Designing a minibinder against an Actinomycetes DNA hydrolase

The target, a DNA hydrolase from Actinomycetes or one domain of it: MSETFETIRYTADVVLIDTNGRVLLIERGWDPYEGCWALPGGHVDPGETSRAAAARELEEETGVPVAADELRQLGVWDAPGRDPRGRYVTVAYLAVVPAGTPTTAGDDARRAEWWPLDALPTLAFDHADILAAI

The starting binder, 91 residues long: EEEEELDDGDTLESRLERIKRMFKQLPSMKKSLKKMLKQLAELRKEGDEKAFRKLLKIFKIVFEFFLKQFDKYLREVEEYAGGKGGKKKKR

Backbone model:
């Protein structure tokens, strides 16, 4: 007897704020939203919690190490159309680092840059809603 | 007097270096918070309630981080002053 379930892609994203009130964003290098900016994040691996995935993806994409237990869960964004690639659910986390923390863009991101929260670039997906929720 | 267990990463010297680093970082964070306070005052004078509330949320987030770092600094100083080269390692 088989059950039918909707396949959901499980991801995690990080709102990383520095002590000057800026947020760390990555510029997307591929569709969807090529050239738009996004929160650091990605897929939760098999056997991984979203918290662990958030910390891992943050460091991979931006070079910023933040311990998973320093991340505060903000909430879950699960609107069916939030990602044009399919059904995505993300858990968003918040962390703070000192201003001047070094960053390095990962292989998949064109750039990792700090943006003033009152002058954000064009954001991918529903990341503007995530940022509004802090 | 309690005996301490020391490893390569948790010596009295390493604790002192952490204290020094934290001491250098605290004034920078304080400066950022003071700048935000000035900005909050200006937004209130201008009557921009939306921008004020938005910046106030950020100020609270950064201030909570500062308080956490300051508390961590005080604990490190207390442990150093007590001659503790390190806390017991959990692993």
């Amino acid at each position: 007897m088989s059950e039918t379930f909707e396949t959901i892609r499980y991801t995690a994203d990080v709102v990383l704020i520095d002590t000057n009130g800026r947020v760390l964003l990555i510029e997307r290098g591929w569709d969807p939203y090529e050239g738009c900016w996004a929160l650091p994040g990605g897929h939760v691996d098999p056997g991984e919690t979203s918290r662990a995935a958030a910390a891992r993806e943050l460091e991979e994409e931006t070079g910023v190490p933040v311990a998973a237990d320093e991340l505060r869960q903000l909430g879950v964004w699960d609107a069916p159309g939030r990602d044009p690639r399919g059904r995505y659910v993300t858990v968003a986390y918040l962390a703070v680092v000192p201003a001047g923390t070094p960053t390095t863009a990962g292989d998949d991101a064109r750039r990792a840059e700090w943006w003033p929260l009152d002058a954000l670039p064009t954001l991918a997906f529903d990341h503007a809603d995530i940022l509004a929720a802090i | 007097e309690e005996e301490e267990e020391l490893d390569d990463g948790d010596t009295l010297e390493s604790r002192l270096e952490r204290i020094k680093r934290m001491f250098k970082q605290l004034p920078s964070m304080k400066k950022s918070l003071k700048k935000m306070l000035k900005q909050l005052a200006e937004l209130r004078k201008e009557g921009d309630e939306k921008a004020f509330r938005k910046l106030l949320k950020i100020f609270k987030i950064v201030f909570e981080f500062f308080l956490k770092q300051f508390d961590k600094y005080l604990r490190e100083v207390e442990e150093y002053a007590g001659g503790k080269g390190g806390k017991k390692k959990k692993r």

The binder starts with its second and third helices against the target. Its Met29, Ser32, Met36 and Val62 gather around the target's Thr19 and Asn20, while its Ile58, Ile61 and Phe65 cover a nonpolar target surface that includes Leu94, Val96, Pro98, Leu117 and Ile134. All structures and binding effects described here are computed, with none measured. Each design is compared with the working design, the best one so far.

1. What does Gln25→Trp do, at a second-helix position with no steady target contact? The design scores far below the starting binder. Tryptophan finds no lasting partner either, and the binder shifts, bringing its Lys68 near the like-charged target Arg72 and losing its Ser32 hydrogen bond to target Asn20. The ring seems to disturb this pose without adding anything.

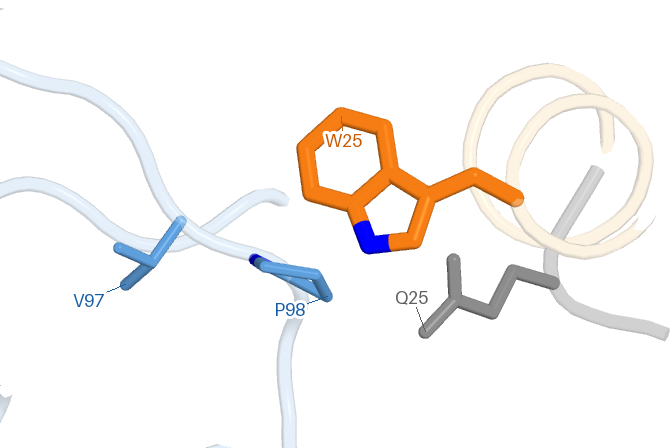
Gln25→Trp beside target Val97 and Pro98, with the old side chain gray, the new one orange and target residues blue. The close-ups each come from a single predicted structure, whose polar contacts are dashed; only those that persist from model to model count as bonds in the text.

2. How does Met36→Arg fare, where methionine rests against target Asn20? It is predicted to bind far more weakly. Arginine hydrogen-bonds to the Asn20 backbone, and salt bridges form elsewhere as the binder moves. However, binder Ile61 leaves target Leu94 and binder Phe65 leaves target Thr19, losses that may outweigh the polar gains.

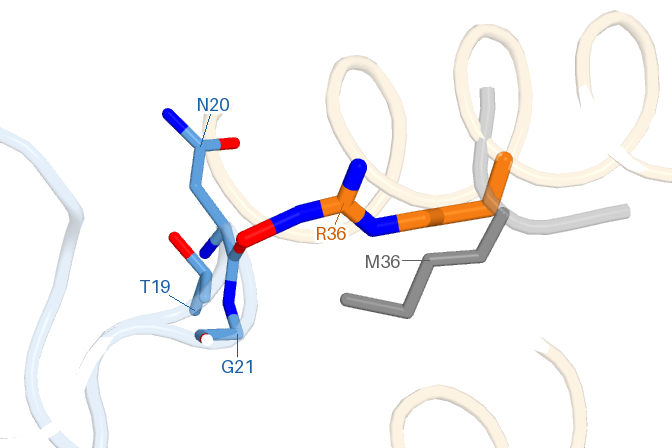
Met36→Arg with target Thr19, Asn20 and Gly21.

3. What about Ser32→Asp with Val62→Leu, when both old residues touch target Thr19 and the serine hydrogen-bonds to its backbone and to target Asn20? The pair is computed to be strongly unfavorable, and no reliable pose emerges. Added charge or bulk may fit poorly against this loop, though the swaps cannot be judged separately.

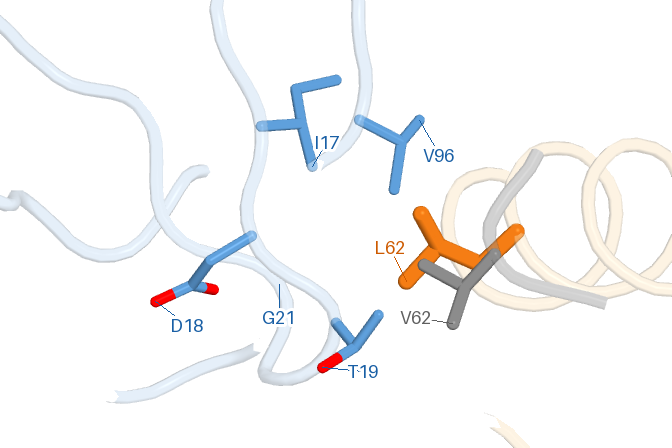
Val62→Leu among target Ile17, Asp18, Thr19, Gly21 and Val96.

4. What happens with Val62→Gln alone, replacing the valine that meets target Thr19? This design scores far below the working design, and its placement on the target is uncertain. Position 62 probably suits a compact nonpolar side chain, whereas glutamine is longer and needs hydrogen-bond partners when buried.

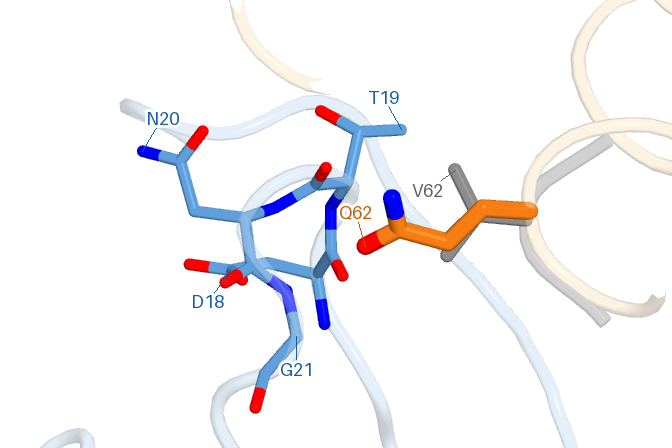
Val62→Gln, laid onto the earlier pose, near target Asp18, Thr19, Asn20 and Gly21.

5. What comes of Glu1→Asn at the chain's start and Ser28→Glu in the second helix, where neither old residue steadily touches the target? The design is predicted to bind better and becomes the working design. Neither new residue makes a steady contact, but binder Gln25 and Met29 now reach target Pro98. The benefit looks indirect and cannot be assigned to either swap.

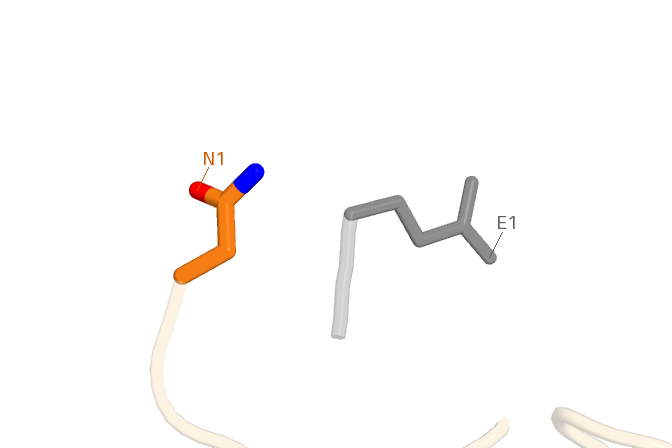
Glu1→Asn, with the old binder laid onto the new pose and no target residue close enough to draw.

6. How do Lys57→Arg and Phe65→His compare, given that lysine hydrogen-bonds to the target's Ile134 backbone and phenylalanine lies across target Thr19, Val96, Val97 and Pro98? Predicted binding is far weaker. Arginine keeps the hydrogen bond, but histidine retains only Val96. A smaller, more polar ring on this nonpolar patch is the likelier cause.

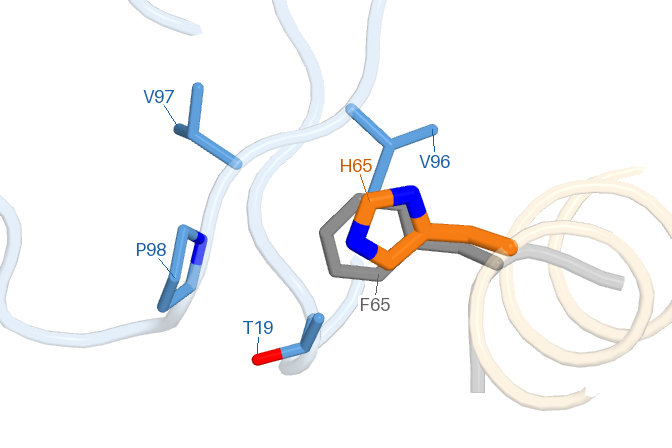
Phe65→His with target Thr19, Val96, Val97 and Pro98.

7. What follows from Ser32→Val and Ile61→Met, where serine hydrogen-bonds to target Thr19 and Asn20 and isoleucine grazes target Leu94 and Val96? The design is predicted to bind far worse, with no dependable pose. Valine lacks serine's hydroxyl, which may matter, although the more flexible methionine could also contribute.

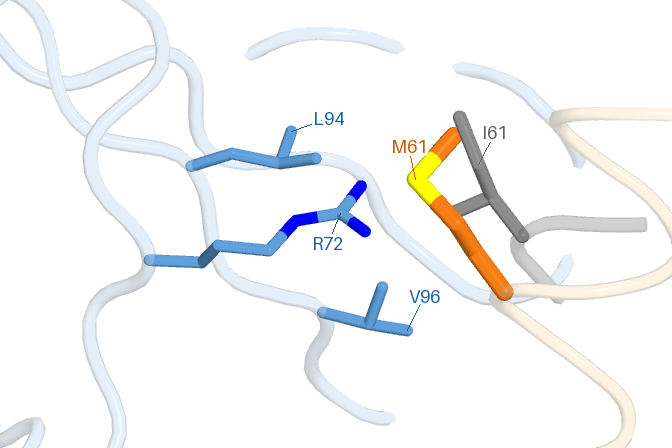
Ile61→Met near target Arg72, Leu94 and Val96.

8. How does Gln25→Tyr fare, now that glutamine touches target Pro98? It scores far below the working design. Tyrosine keeps that contact and hydrogen-bonds to the target's Val96 backbone, but the binder shifts, and its Ser32 and Met36 let go of target Asn20. Accommodating the ring here may cost more than it gains.

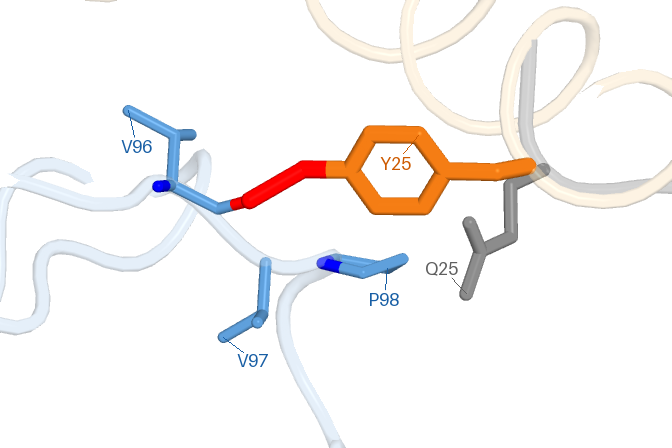
Gln25→Tyr by target Val96, Val97 and Pro98, with the old binder laid onto the new pose.

9. What if Ser32→Asp comes with Phe65→Met, changing the serine bonded to target Thr19 and Asn20 and the ring over target Val96 and its neighbors? The combination is computed to be strongly unfavorable. No trustworthy pose is available to explain it. Aspartate again accompanies a large drop, but losing the ring may hurt too.

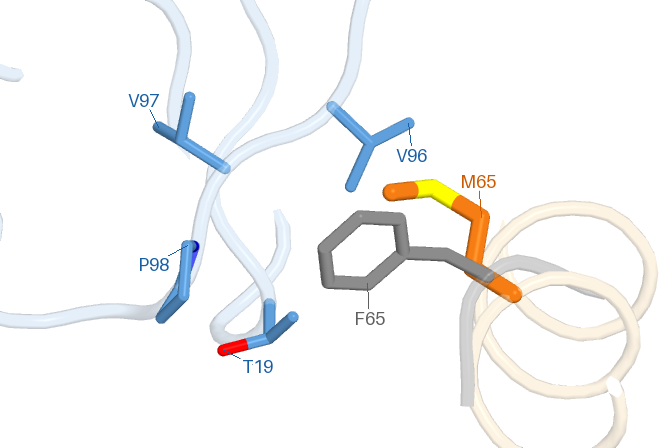
Phe65→Met, laid onto the earlier pose, with target Thr19, Val96, Val97 and Pro98.

10. What do Arg44→Leu and Phe65→Ala do, when arginine has no steady contact and phenylalanine spans target Thr19 and Val96 through Pro98? The design is predicted to bind more weakly. Alanine reaches only Val96, and the binder changes position. Lost nonpolar coverage is a plausible reason, though the contacts do not explain why the drop is milder than in the histidine design.

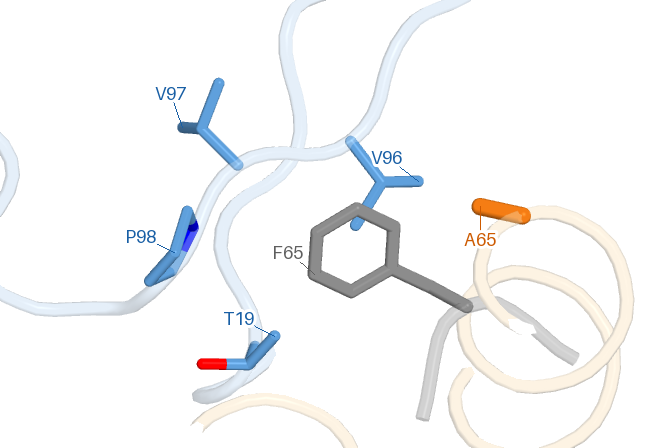
Phe65→Ala facing target Thr19, Val96, Val97 and Pro98.

11. How about Lys34→Val with Met36→Ile, where lysine has no lasting target partner and methionine leans on target Asn20? This pair scores below the working design. Valine makes no steady contact, isoleucine only brushes target Thr19, and binder Gln25 and Met29 leave target Pro98. The branched isoleucine may lack methionine's reach.

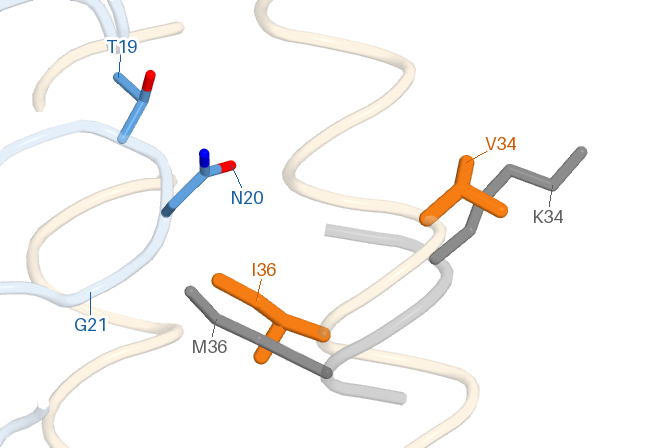
Met36→Ile and Lys34→Val with target Thr19, Asn20 and Gly21.

12. What results from Ser32→Val and Met36→Leu, replacing two residues that both meet target Asn20? Computed binding is far worse, and the binder cannot be placed with confidence. Removing the hydroxyl while reshaping its neighbor may loosen the hold on this loop.

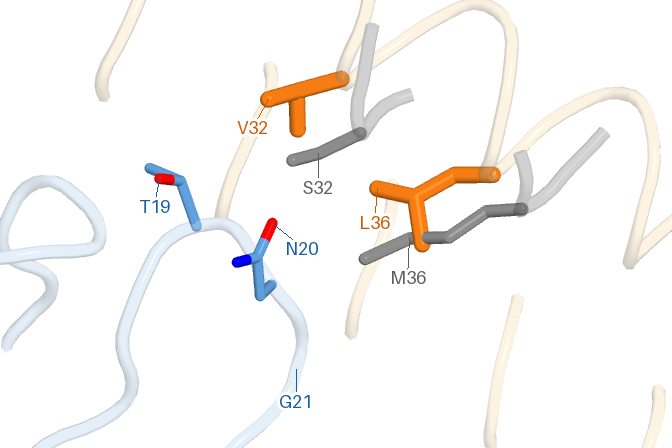
Ser32→Val and Met36→Leu beside target Thr19, Asn20 and Gly21.

13. How do Ser32→Glu and Lys57→Leu fare, where the old side chains hydrogen-bond to the target backbone at Thr19 and Ile134, respectively? They are computed to be strongly unfavorable together, leaving no credible pose. Neither a charged glutamate nor a leucine side chain can donate a hydrogen bond, so either could be responsible.

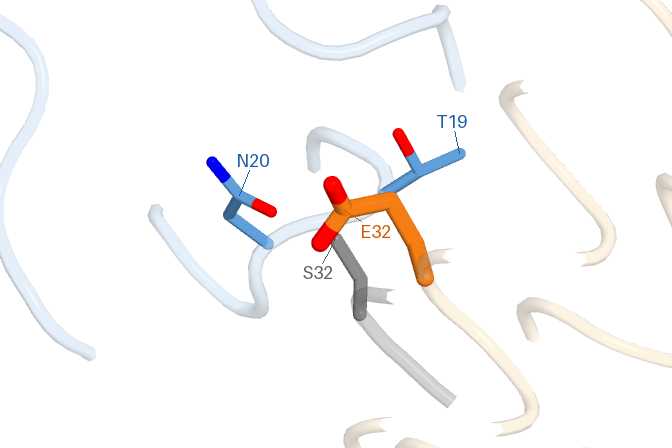
Ser32→Glu next to target Thr19 and Asn20.

14. What happens with Glu5→Ala in the first helix and Gln69→Leu in the third, where neither old residue has a steady target contact? The design is predicted to bind more tightly, and both swaps carry forward. Leucine lies against target Glu70, while alanine makes no steady contact. The binder shifts: its Arg21 forms a salt bridge with target Glu70, its Glu28 meets target Pro98, and its Ser32 hydrogen-bonds to target Thr19 but releases Asn20. Leucine may encourage this seating, though its effect is not isolated.

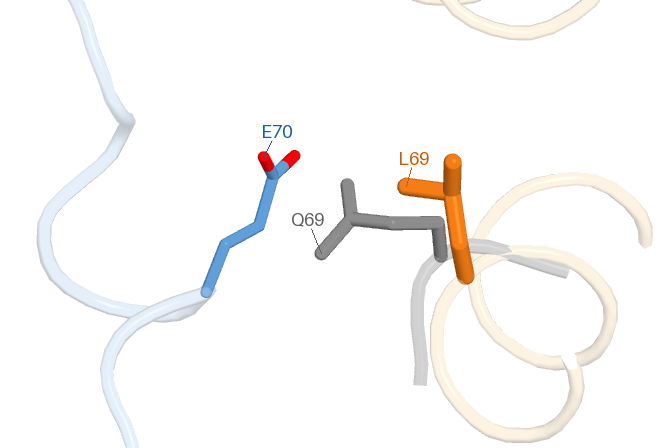
Gln69→Leu beside target Glu70, with the old binder laid onto the new pose.

15. What about Ser32→Thr and Lys54→Arg, with serine hydrogen-bonded to target Thr19 and lysine just reaching target Asp118? The result scores far below the working design. Arginine gains a salt bridge to Asp118, while threonine touches Thr19 without the hydrogen bond. Its extra methyl group may keep the hydroxyl from lining up.

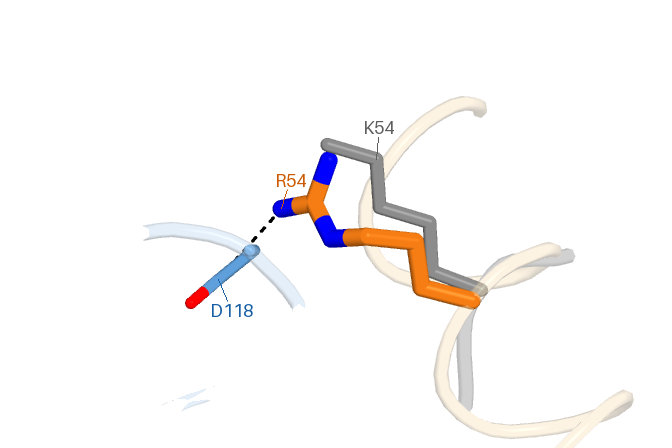
Lys54→Arg with target Asp118.

16. What do Arg21→Asn and Ile61→Asp do, where arginine pairs with target Glu70 and isoleucine sits against target Ile134? The design is predicted to bind far more weakly and has no reliable pose. Asparagine cannot form the salt bridge, and aspartate would put a charge on a nonpolar surface, so both may contribute.

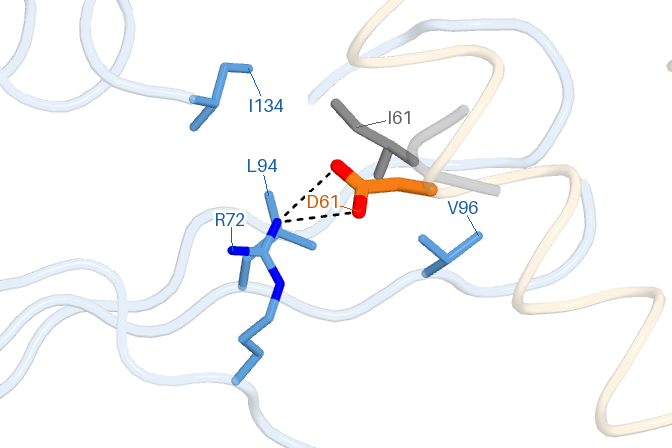
Ile61→Asp among target Arg72, Leu94, Val96 and Ile134.

17. How does Gln25→Trp fare in the present working design, where glutamine only skims target Pro98? It is computed to be favorable and is kept. Tryptophan spreads over target Pro65, Val66, Val97 and Pro98, and binder Arg21 adds a hydrogen bond to the target's Pro65 backbone. The same swap is strongly unfavorable in design 1, so the intervening swaps probably seat the helix where the ring can reach this patch.

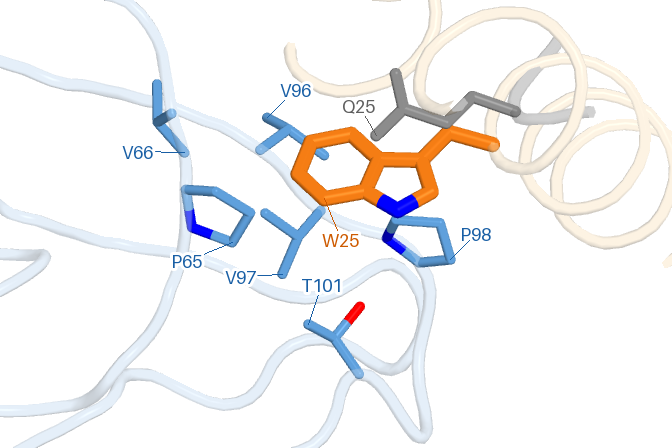
Gln25→Trp with target Pro65, Val66, Val96, Val97, Pro98 and Thr101.

Design 17 is the best overall. It carries Glu1→Asn, Glu5→Ala, Gln25→Trp, Ser28→Glu and Gln69→Leu, has a confidently modelled interface, and is predicted to bind far better than the start.

Its sequence: NEEEALDDGDTLESRLERIKRMFKWLPEMKKSLKKMLKQLAELRKEGDEKAFRKLLKIFKIVFEFFLKLFDKYLREVEEYAGGKGGKKKKR

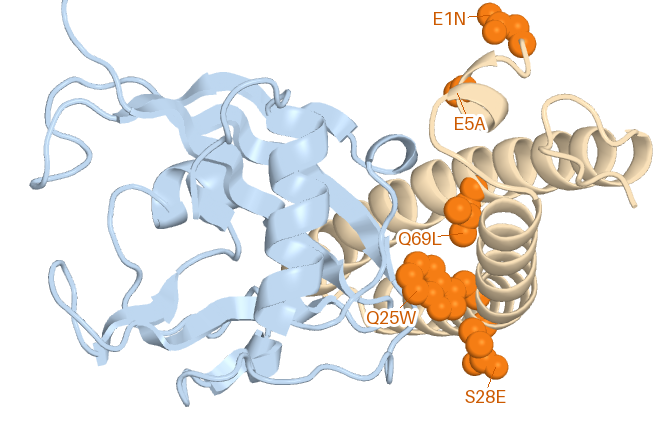
The whole final complex, with the target pale blue, the binder pale orange and side chains that differ from the start as orange spheres.

What does this target want from a binder? The predictions favor a nonpolar center with charged partners at its edge. Binder Phe65 covers the target strand around Leu94 and Val96, supported by a compact Val62 and by Ile61 against target Ile134. Tryptophan at binder position 25 extends this coverage to target Pro65 and Pro98, but is favored only with the other retained swaps in place. At the edge, binder Arg21 and Lys72 pair with target Glu70, Lys72 also pairs with target Asp69, and binder Glu64 pairs with target Arg72.

At the target's Thr19 loop, the predictions favor a small hydrogen-bonding serine at binder position 32 and methionine at 36. Every design replacing Ser32 scores far lower, though each carries a second swap. They also argue against polar side chains at binder positions 61 and 62, against giving up the Phe65 ring, and against trading established contacts for a new salt bridge or hydrogen bond.